Student: The target is a bacterial creatinine amidohydrolase: MLSWENTFEEIRAAKPEIAILPIGAIEQHSYHLPIGTDFLSVTHLARKVAEELDAFLLPTLPYSNSQEHQDFAGTIWIKPATLAQVIKDIVHALKHHGIRKIVCMNGHGGNWIIKPTVREINLSDPEVMVIWSGPGRSMAEGAGRPEELHSGDGETSRGLYLYPHLVKEKRIDHIPEEGREFLDYVGIGGTCPDGVWGKPSQATAEKGKERFEAAIKANVEYIRETFARLDAIEKSRKK

The starting design is an 81-residue minibinder: MREEVKRKISFGFMDLQNPKNKKLLQDFLDNEATDEDIEEMMRYSKGQYLDYAFVYKDPYMAMIYLDVYIVLATELARRRQ

Here is the predicted structure of the unmutated complex.
């Protein structure tokens, strides 16, 4: 795999086919997880996926759409339109160098703008194939658990495996009575006074390891299959 | 069947408006699915529905997962009568 640690000559010689743009966040994760949780987690995932794909790994975008966490110290956010423009500019640079296959690997659920941005890029420029991926591509990850949104079992288990020295011992379990819709009205601070929507008390490093390994495998498979389908569609349309 | 169904659900490819997917899911439920399979798939599909509906703001993907959830919940309810 290639990355920011390589020279331009090494990248030119390798002619990478796929680039991975990981997108993190800087936002509160309750008392026990660092504000860089999404940044750290997606960086680890993207590196492992890039190794398997022999891809060009880009630096993780640290700032993204974290305003729903604004009530908590340390949260830094940019506007959705700003994130969309950063993605467009990076894709433009990659295209300029002949890299047509790009993965936006999202590490933060609040980055809703990524999907419409990917659509706009692809439909505006048939020479690129931008897809999005990230955690949650495997049932083995515990992803999509209906009761969990933030700083729960999933994120805490992953942290205990990937960066245990940054995980504190305090655990607050909290499931609000309100639904996820209230994120639009009051942010997470309005319904989750300790910044938790989930049950971090259930977390273990062993679950973190198993789930992270499943996430690597699922993302590699999803990315390979999706680009293969896109290649077939492109070939069919040129006939 | 079990791994193909799990993969299609996981990737968001189990669109039940496609007759091939509808048949694949029904054949899995009729011939191979355990209650534990159904429960795992239901939890996942409900979580994905909620994320796509209220976090990602993608009603198309939300409906894909809602349709899968309803079929699974209906089958599990039938088994437990």

How does it sit?

Tutor: All structures and binding outcomes here are computed predictions, not measurements. The binder's Phe11 and Phe13 rest against the target helix bearing Tyr222. Its first and third helices meet around the target's loop residue Met139, and the third continues past Arg180 and Trp132. The binder's Asp51, Lys57 and Asp58 form salt bridges with the target's Arg180, Asp184 and Lys115, respectively. Every residue we discuss above position 100 is the target's, and the rest are the binder's.

Student: Does F13I+K46Y reduce affinity for the target?

Tutor: Yes, predicted affinity decreases. Phe13, in a loop, lies against the target's Tyr222, Glu225 and Arg229, but Ile13 finds no stable contact. Tyr46 touches Pro146 just as lysine does, so losing the ring at 13 is the likelier cause.

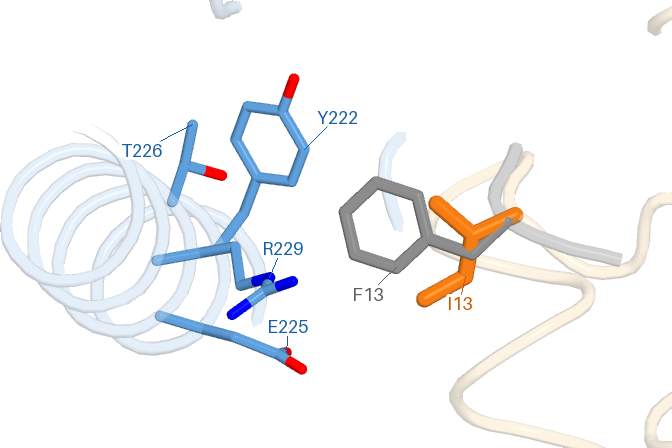
F13I beside the target's Tyr222, Glu225 and Arg229, with the old side chain gray, the new one orange and target residues blue. Only one of the repeated predictions is pictured each time, with dashes for its possible hydrogen bonds; some don't hold up in repeat predictions, and the text doesn't count them.

Student: Does F13W+Q48K+F54Y+V55M loosen the binder's hold?

Tutor: No, the modelled hold becomes firmer. Trp13 keeps phenylalanine's partners and adds Thr226. On the third helix, Met55 trades Gly109 for the hydrophobic Leu149 and Leu183, Tyr54 keeps Arg180 but leaves Glu181, and Lys48 only grazes the target. Broader nonpolar contact may help, though no mutation is isolated. This becomes the parent sequence, the basis for comparison and further mutation.

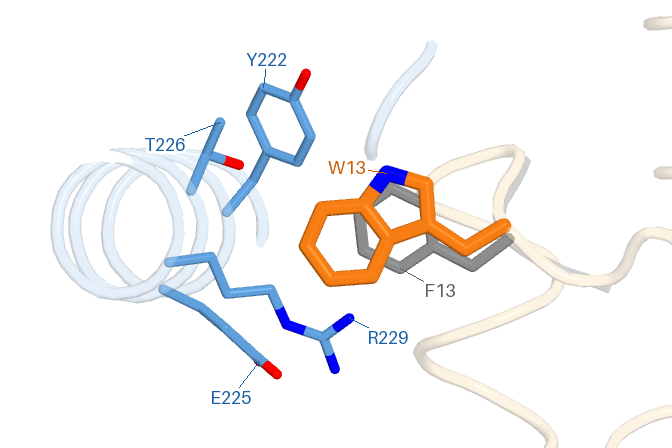
F13W with the target's Tyr222, Glu225, Thr226 and Arg229.

Student: Say whether E40V+L50D raises binding.

Tutor: It doesn't; predicted binding is about flat, so the parent sequence stays. Val40 still touches the target's Met139, and Asp50 still touches Arg180, without forming a salt bridge. Both positions seem to tolerate a change of charge.

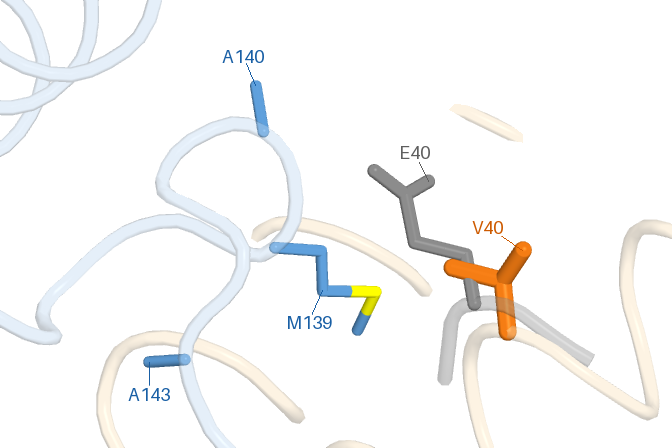
E40V near the target's Met139, Ala140 and Ala143.

Student: Is binding impaired by W13Q+G47D?

Tutor: Yes, it is predicted to be impaired. Asp47 gains a salt bridge to the target's Arg180, but Gln13 loses tryptophan's grip on the Tyr222 helix. A flexible polar side chain probably cannot replace that broad ring. We keep the parent sequence.

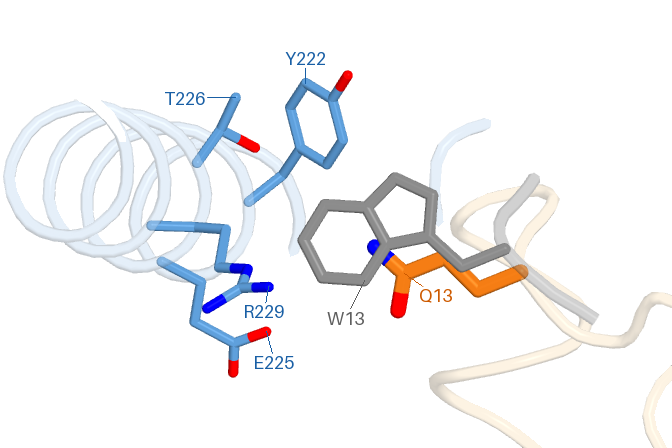
W13Q with the target's Tyr222, Glu225, Thr226 and Arg229.

Student: Is the F11R+Y44F variant going to bind worse?

Tutor: Yes, worse in the prediction, and it is dropped. Arg11 pairs with the target's Glu225 but gives up Phe11's contact with Glu221 and its backbone hydrogen bond to Arg137. Phe44 stays on Met139 but lacks the hydroxyl to bond with Gly136's backbone. Either loss could matter.

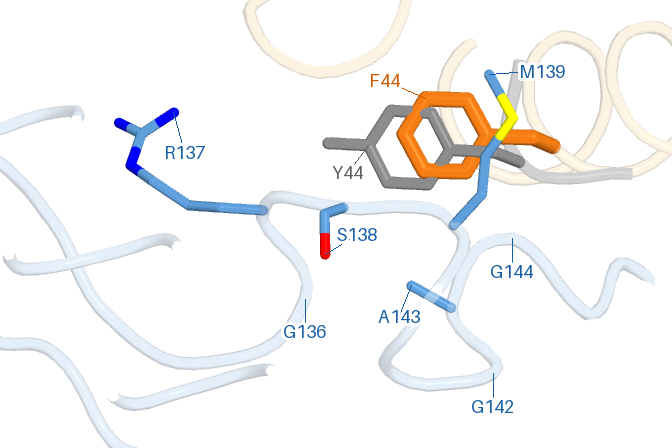
Y44F beside the target's loop from Gly136 to Gly144.

Student: Does R43D+M55L reduce affinity?

Tutor: No, computed affinity seems steady, and the parent sequence stands. Position 43 moves its hydrogen bond from the backbone of the target's Ala143 to that of Gly144. Leu55 keeps Leu149 and exchanges Leu183 for Gly109. These look like even trades.

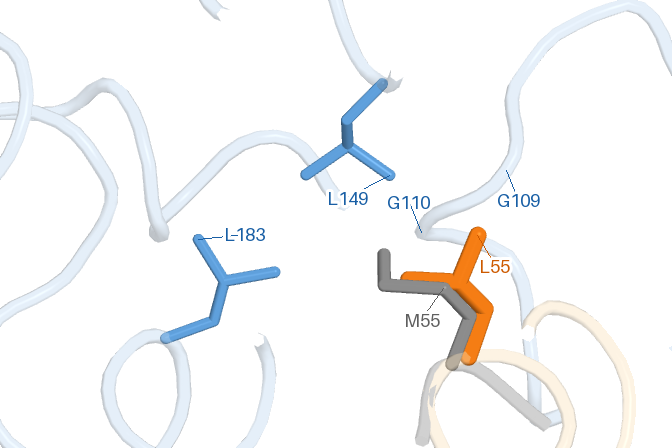
M55L with the target's Gly109, Leu149 and Leu183.

Student: Does Y44F+G47M weaken the hold?

Tutor: No, the predicted hold is firmer, making this the parent sequence. Phe44 gives up the Gly136 hydrogen bond and lies along the target's Arg137, Ser138 and Met139. Met47 reaches Gly136, Glu141 and Gly142, whereas glycine only brushes Pro146. Since Y44F also appears here, F11R looks the likelier cause of their joint decline.

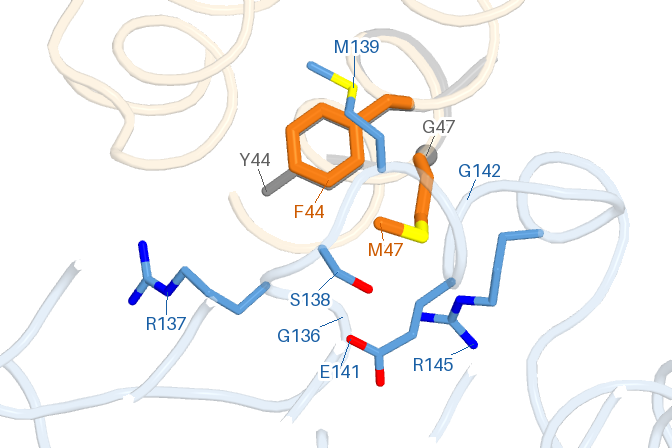
Y44F+G47M along the target's loop, including Gly136, Met139 and Gly142.

Student: Say whether L50I+D51E+Y52L+Y56L raises binding.

Tutor: It doesn't; it lowers predicted binding sharply. Ile50 loses the target's Pro146, Glu51 loses the Arg180 salt bridge, and Leu52 hardly reaches Lys115 or Trp132. Leu56 gives up Asn111, Trp132 and a hydrogen bond to Asn106. The mutations look conservative, but together they strip away much of the third helix's contact.

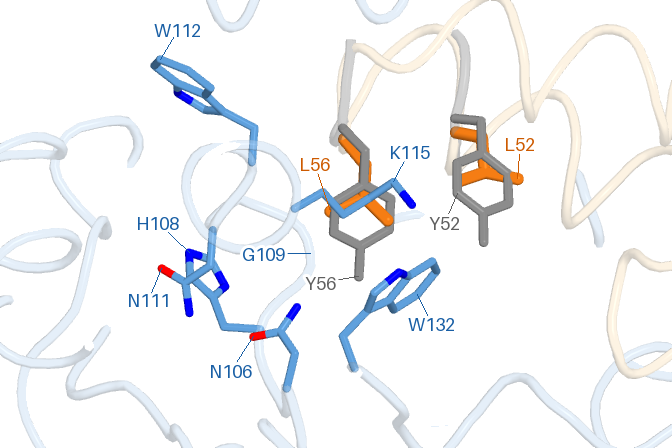
Y56L+Y52L near the target's Asn106, Lys115 and Trp132.

Student: Is binding impaired by S10A+R43K+Y52I+K57M?

Tutor: Yes, severely, the prediction says. Ala10 loses serine's hydrogen bonding to the target's Arg137, and uncharged Met57 cannot pair with Asp184. Ile52 leaves Lys115 and only skims Trp132, while Lys43 loses contacts that are faint anyway. The lost polar pairings may contribute, but blame cannot be divided.

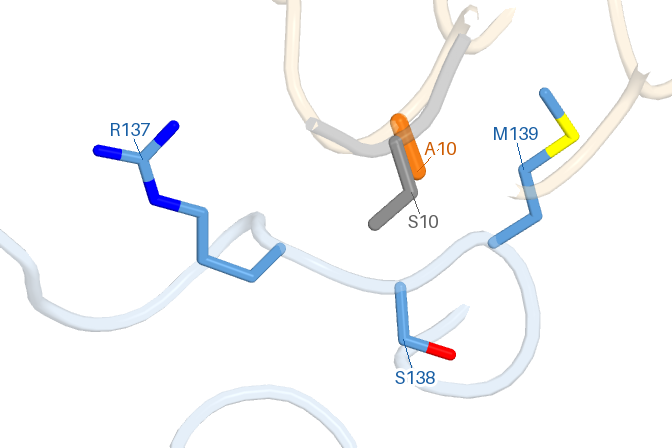
S10A beside the target's Arg137, Ser138 and Met139.

Student: Will the F11A+R43W variant bind worse?

Tutor: Yes, it is expected to bind far worse. Phe11 spans the target's Glu221, Tyr222 and Glu225, while alanine keeps only Tyr222. Trp43 picks up Pro146, which probably cannot compensate for the missing ring at 11.

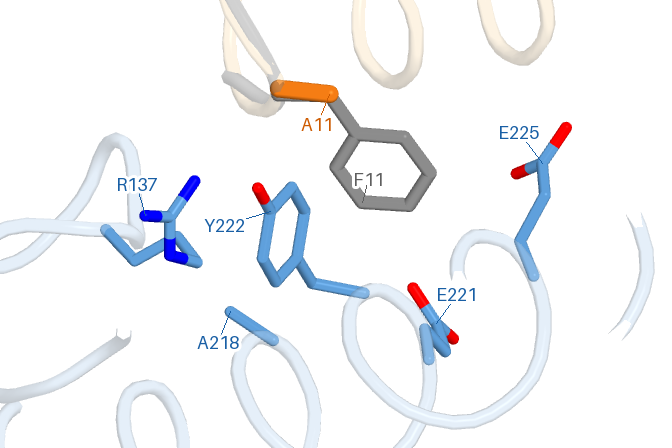
F11A with the target's Glu221, Tyr222 and Glu225.

Student: Does M55D+K57E reduce affinity?

Tutor: Yes, modelled affinity decreases. Asp55 pairs with the target's Arg180 but abandons Gly109, Leu149 and Leu183. Glu57 replaces the salt bridge to Asp184 with two neighbouring negative charges. Lost hydrophobic contact and repulsion are both plausible costs.

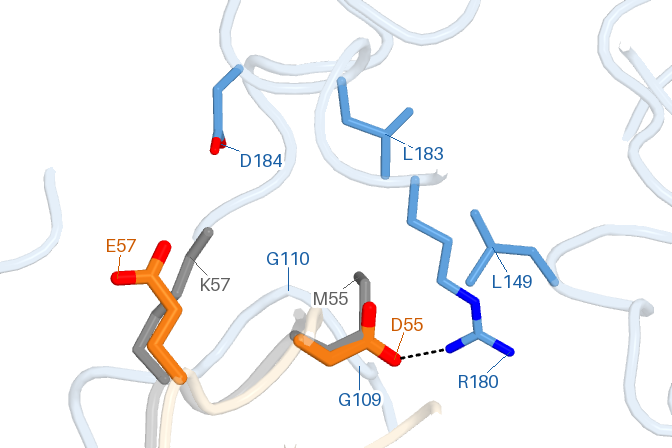
M55D+K57E near the target's Leu149, Arg180, Leu183 and Asp184.

Student: Does F11Y+K46V reduce how well the binder holds on?

Tutor: Yes, the predicted hold is reduced. Val46 keeps the target's Pro146. Tyr11 keeps Tyr222 and gains a backbone hydrogen bond to Arg137, but slips off Glu221 and Glu225. Even an added hydroxyl may disturb this ring's fit.

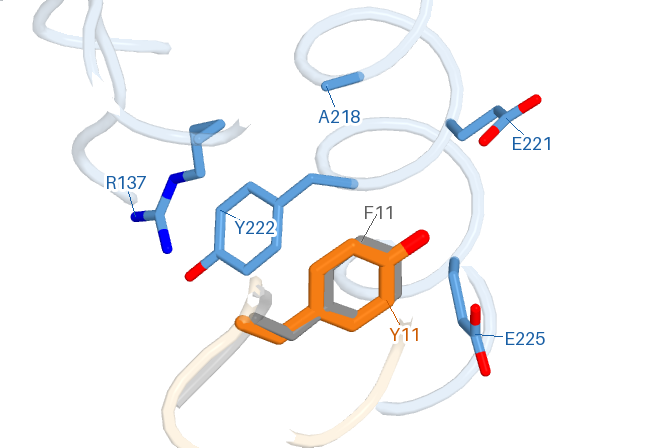
F11Y with the target's Arg137, Glu221, Tyr222 and Glu225.

Student: Say whether F11L+F44L raises binding.

Tutor: It doesn't; predicted binding falls steeply, and the binder has no reliable placement, so new contacts cannot be read. The parent sequence's rings cover the target's Tyr222 and Met139, and hydrophobicity alone may not replace their flat shape.

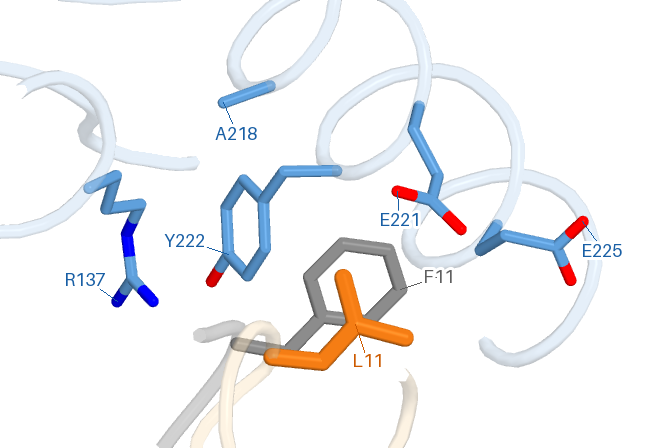
F11L near the target's Glu221, Tyr222 and Glu225.

Student: Is binding impaired by F44W+Y54I?

Tutor: Yes, the predicted loss is large. Trp44 keeps phenylalanine's partners and adds the target's Gly136, while Ile54 still touches Arg180. Elsewhere, Trp13 leaves Thr226, Met47 leaves Gly136 and Tyr52 leaves Lys115. The contacts don't readily explain so large a drop.

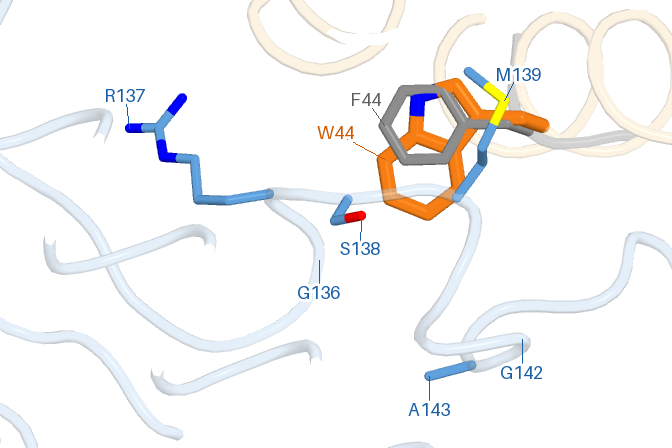
F44W against the target's Gly136, Arg137, Ser138 and Met139.

Student: Is the F11R+W13S+F44Y+M47E variant going to bind worse?

Tutor: Yes, far worse by the prediction, with no trustworthy pose. It removes both rings facing the target's Tyr222 helix and makes the side chains along the Met139 loop more polar. Losing the rings is a likely cause, given the other results at 11 and 13.

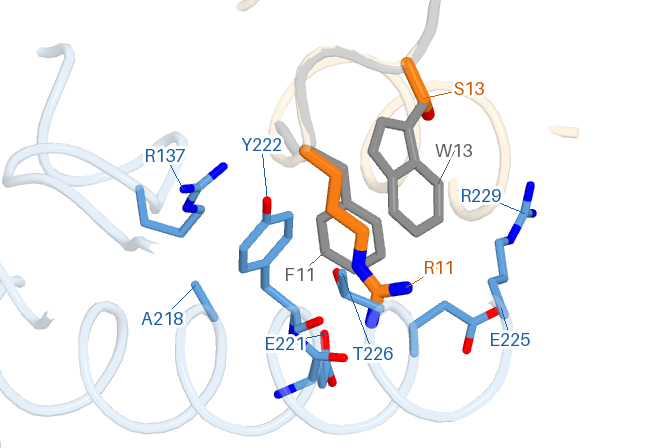
F11R+W13S, laid onto the parent sequence's pose, near the target's Glu221, Tyr222 and Arg229.

Student: Does S10N+D58N reduce affinity?

Tutor: Yes, predicted affinity decreases greatly, and the binder's position becomes uncertain. In the parent sequence, Ser10 hydrogen bonds with the target's Arg137 and Asp58 pairs with Lys115. Asparagine may be too bulky at 10, and it removes the charge at 58.

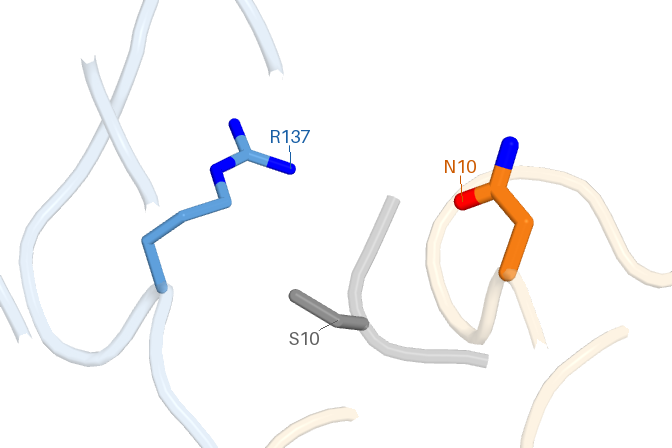
S10N, laid onto the parent sequence's pose, beside the target's Arg137.

Student: Does I9K+F44E loosen the hold?

Tutor: Yes, the computed hold is much weaker, and no dependable pose emerges. Ile9 and Phe44 both lie against the target's Met139. Surrounding that hydrophobic side chain with charges is probably costly.

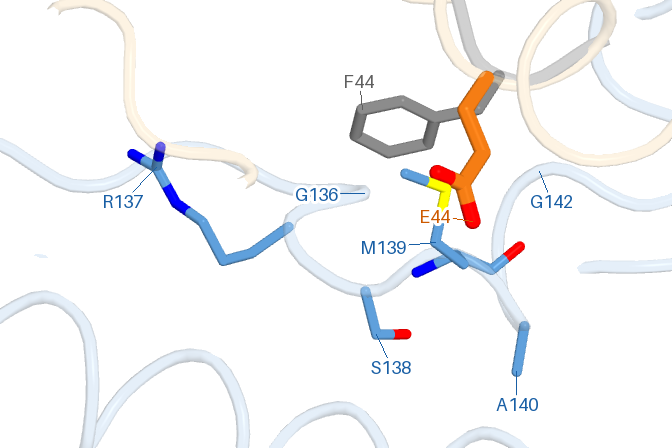
F44E, laid onto the parent sequence's pose, near the target's Arg137, Ser138 and Met139.

Student: Say whether M47G+Y52E raises binding.

Tutor: It does, in the prediction, and both mutations carry forward. Gly47 gives up methionine's loop contacts, which suggests they are dispensable. Glu52 trades tyrosine's packing on the target's Lys115 and Trp132 for a salt bridge to Lys115, and Tyr56 gains Trp112. Charge pairing could explain why glutamate fares better than leucine or isoleucine at 52, though none is seen alone.

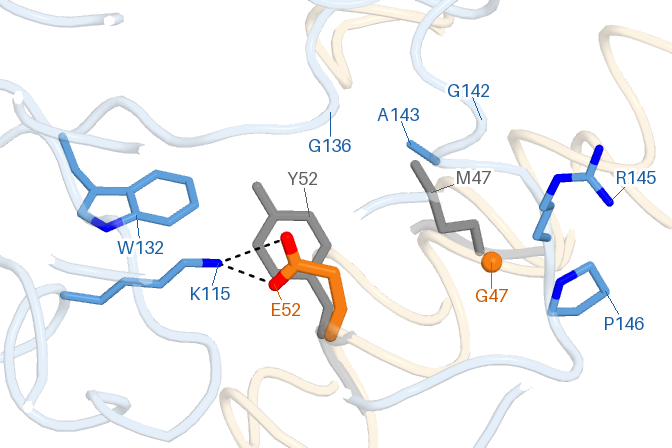
M47G+Y52E with the target's Lys115, Trp132 and Pro146.

Student: Which design is best overall?

Tutor: That one, carrying F13W+Y44F+Q48K+Y52E+F54Y+V55M relative to the start. It is predicted to bind far better than the starting design, with a confidently modelled interface: MREEVKRKISFGWMDLQNPKNKKLLQDFLDNEATDEDIEEMMRFSKGKYLDEAYMYKDPYMAMIYLDVYIVLATELARRRQ

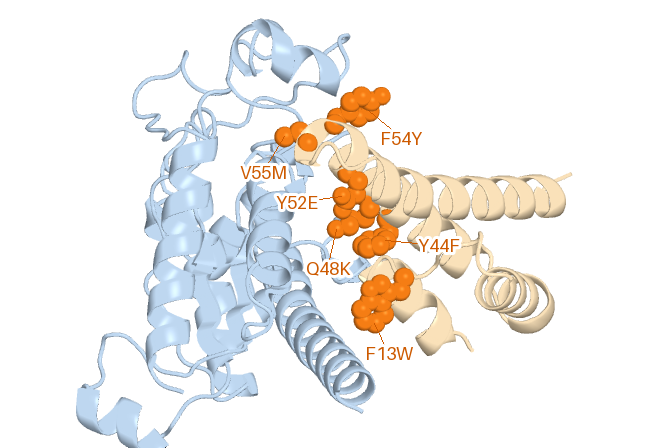
The whole final complex, with the target pale blue, the binder pale orange and side chains that differ from the start as orange spheres.

Student: What does this target want from a binder?

Tutor: The predictions favor aromatic rings against its Tyr222 helix, namely Phe11 and Trp13, and nonpolar cover for its Met139 from Ile9, Met41 and Phe44. They favor methionine or leucine at 55 near its Leu149, and Tyr56 reaching its Asn106 and Trp132. Charges should be complementary: Glu52 and Asp58 for the target's Lys115, and Lys57 for its Asp184. Ser10 seems worth keeping, while 40, 43 and 50 look more tolerant.

They disfavor replacing Phe11, losing the ring at 13, putting charges at 9 and 44, and placing an acid at 57. A new salt bridge does not reliably make up for lost packing. Because mutations come in groups, these preferences for individual positions remain inferences.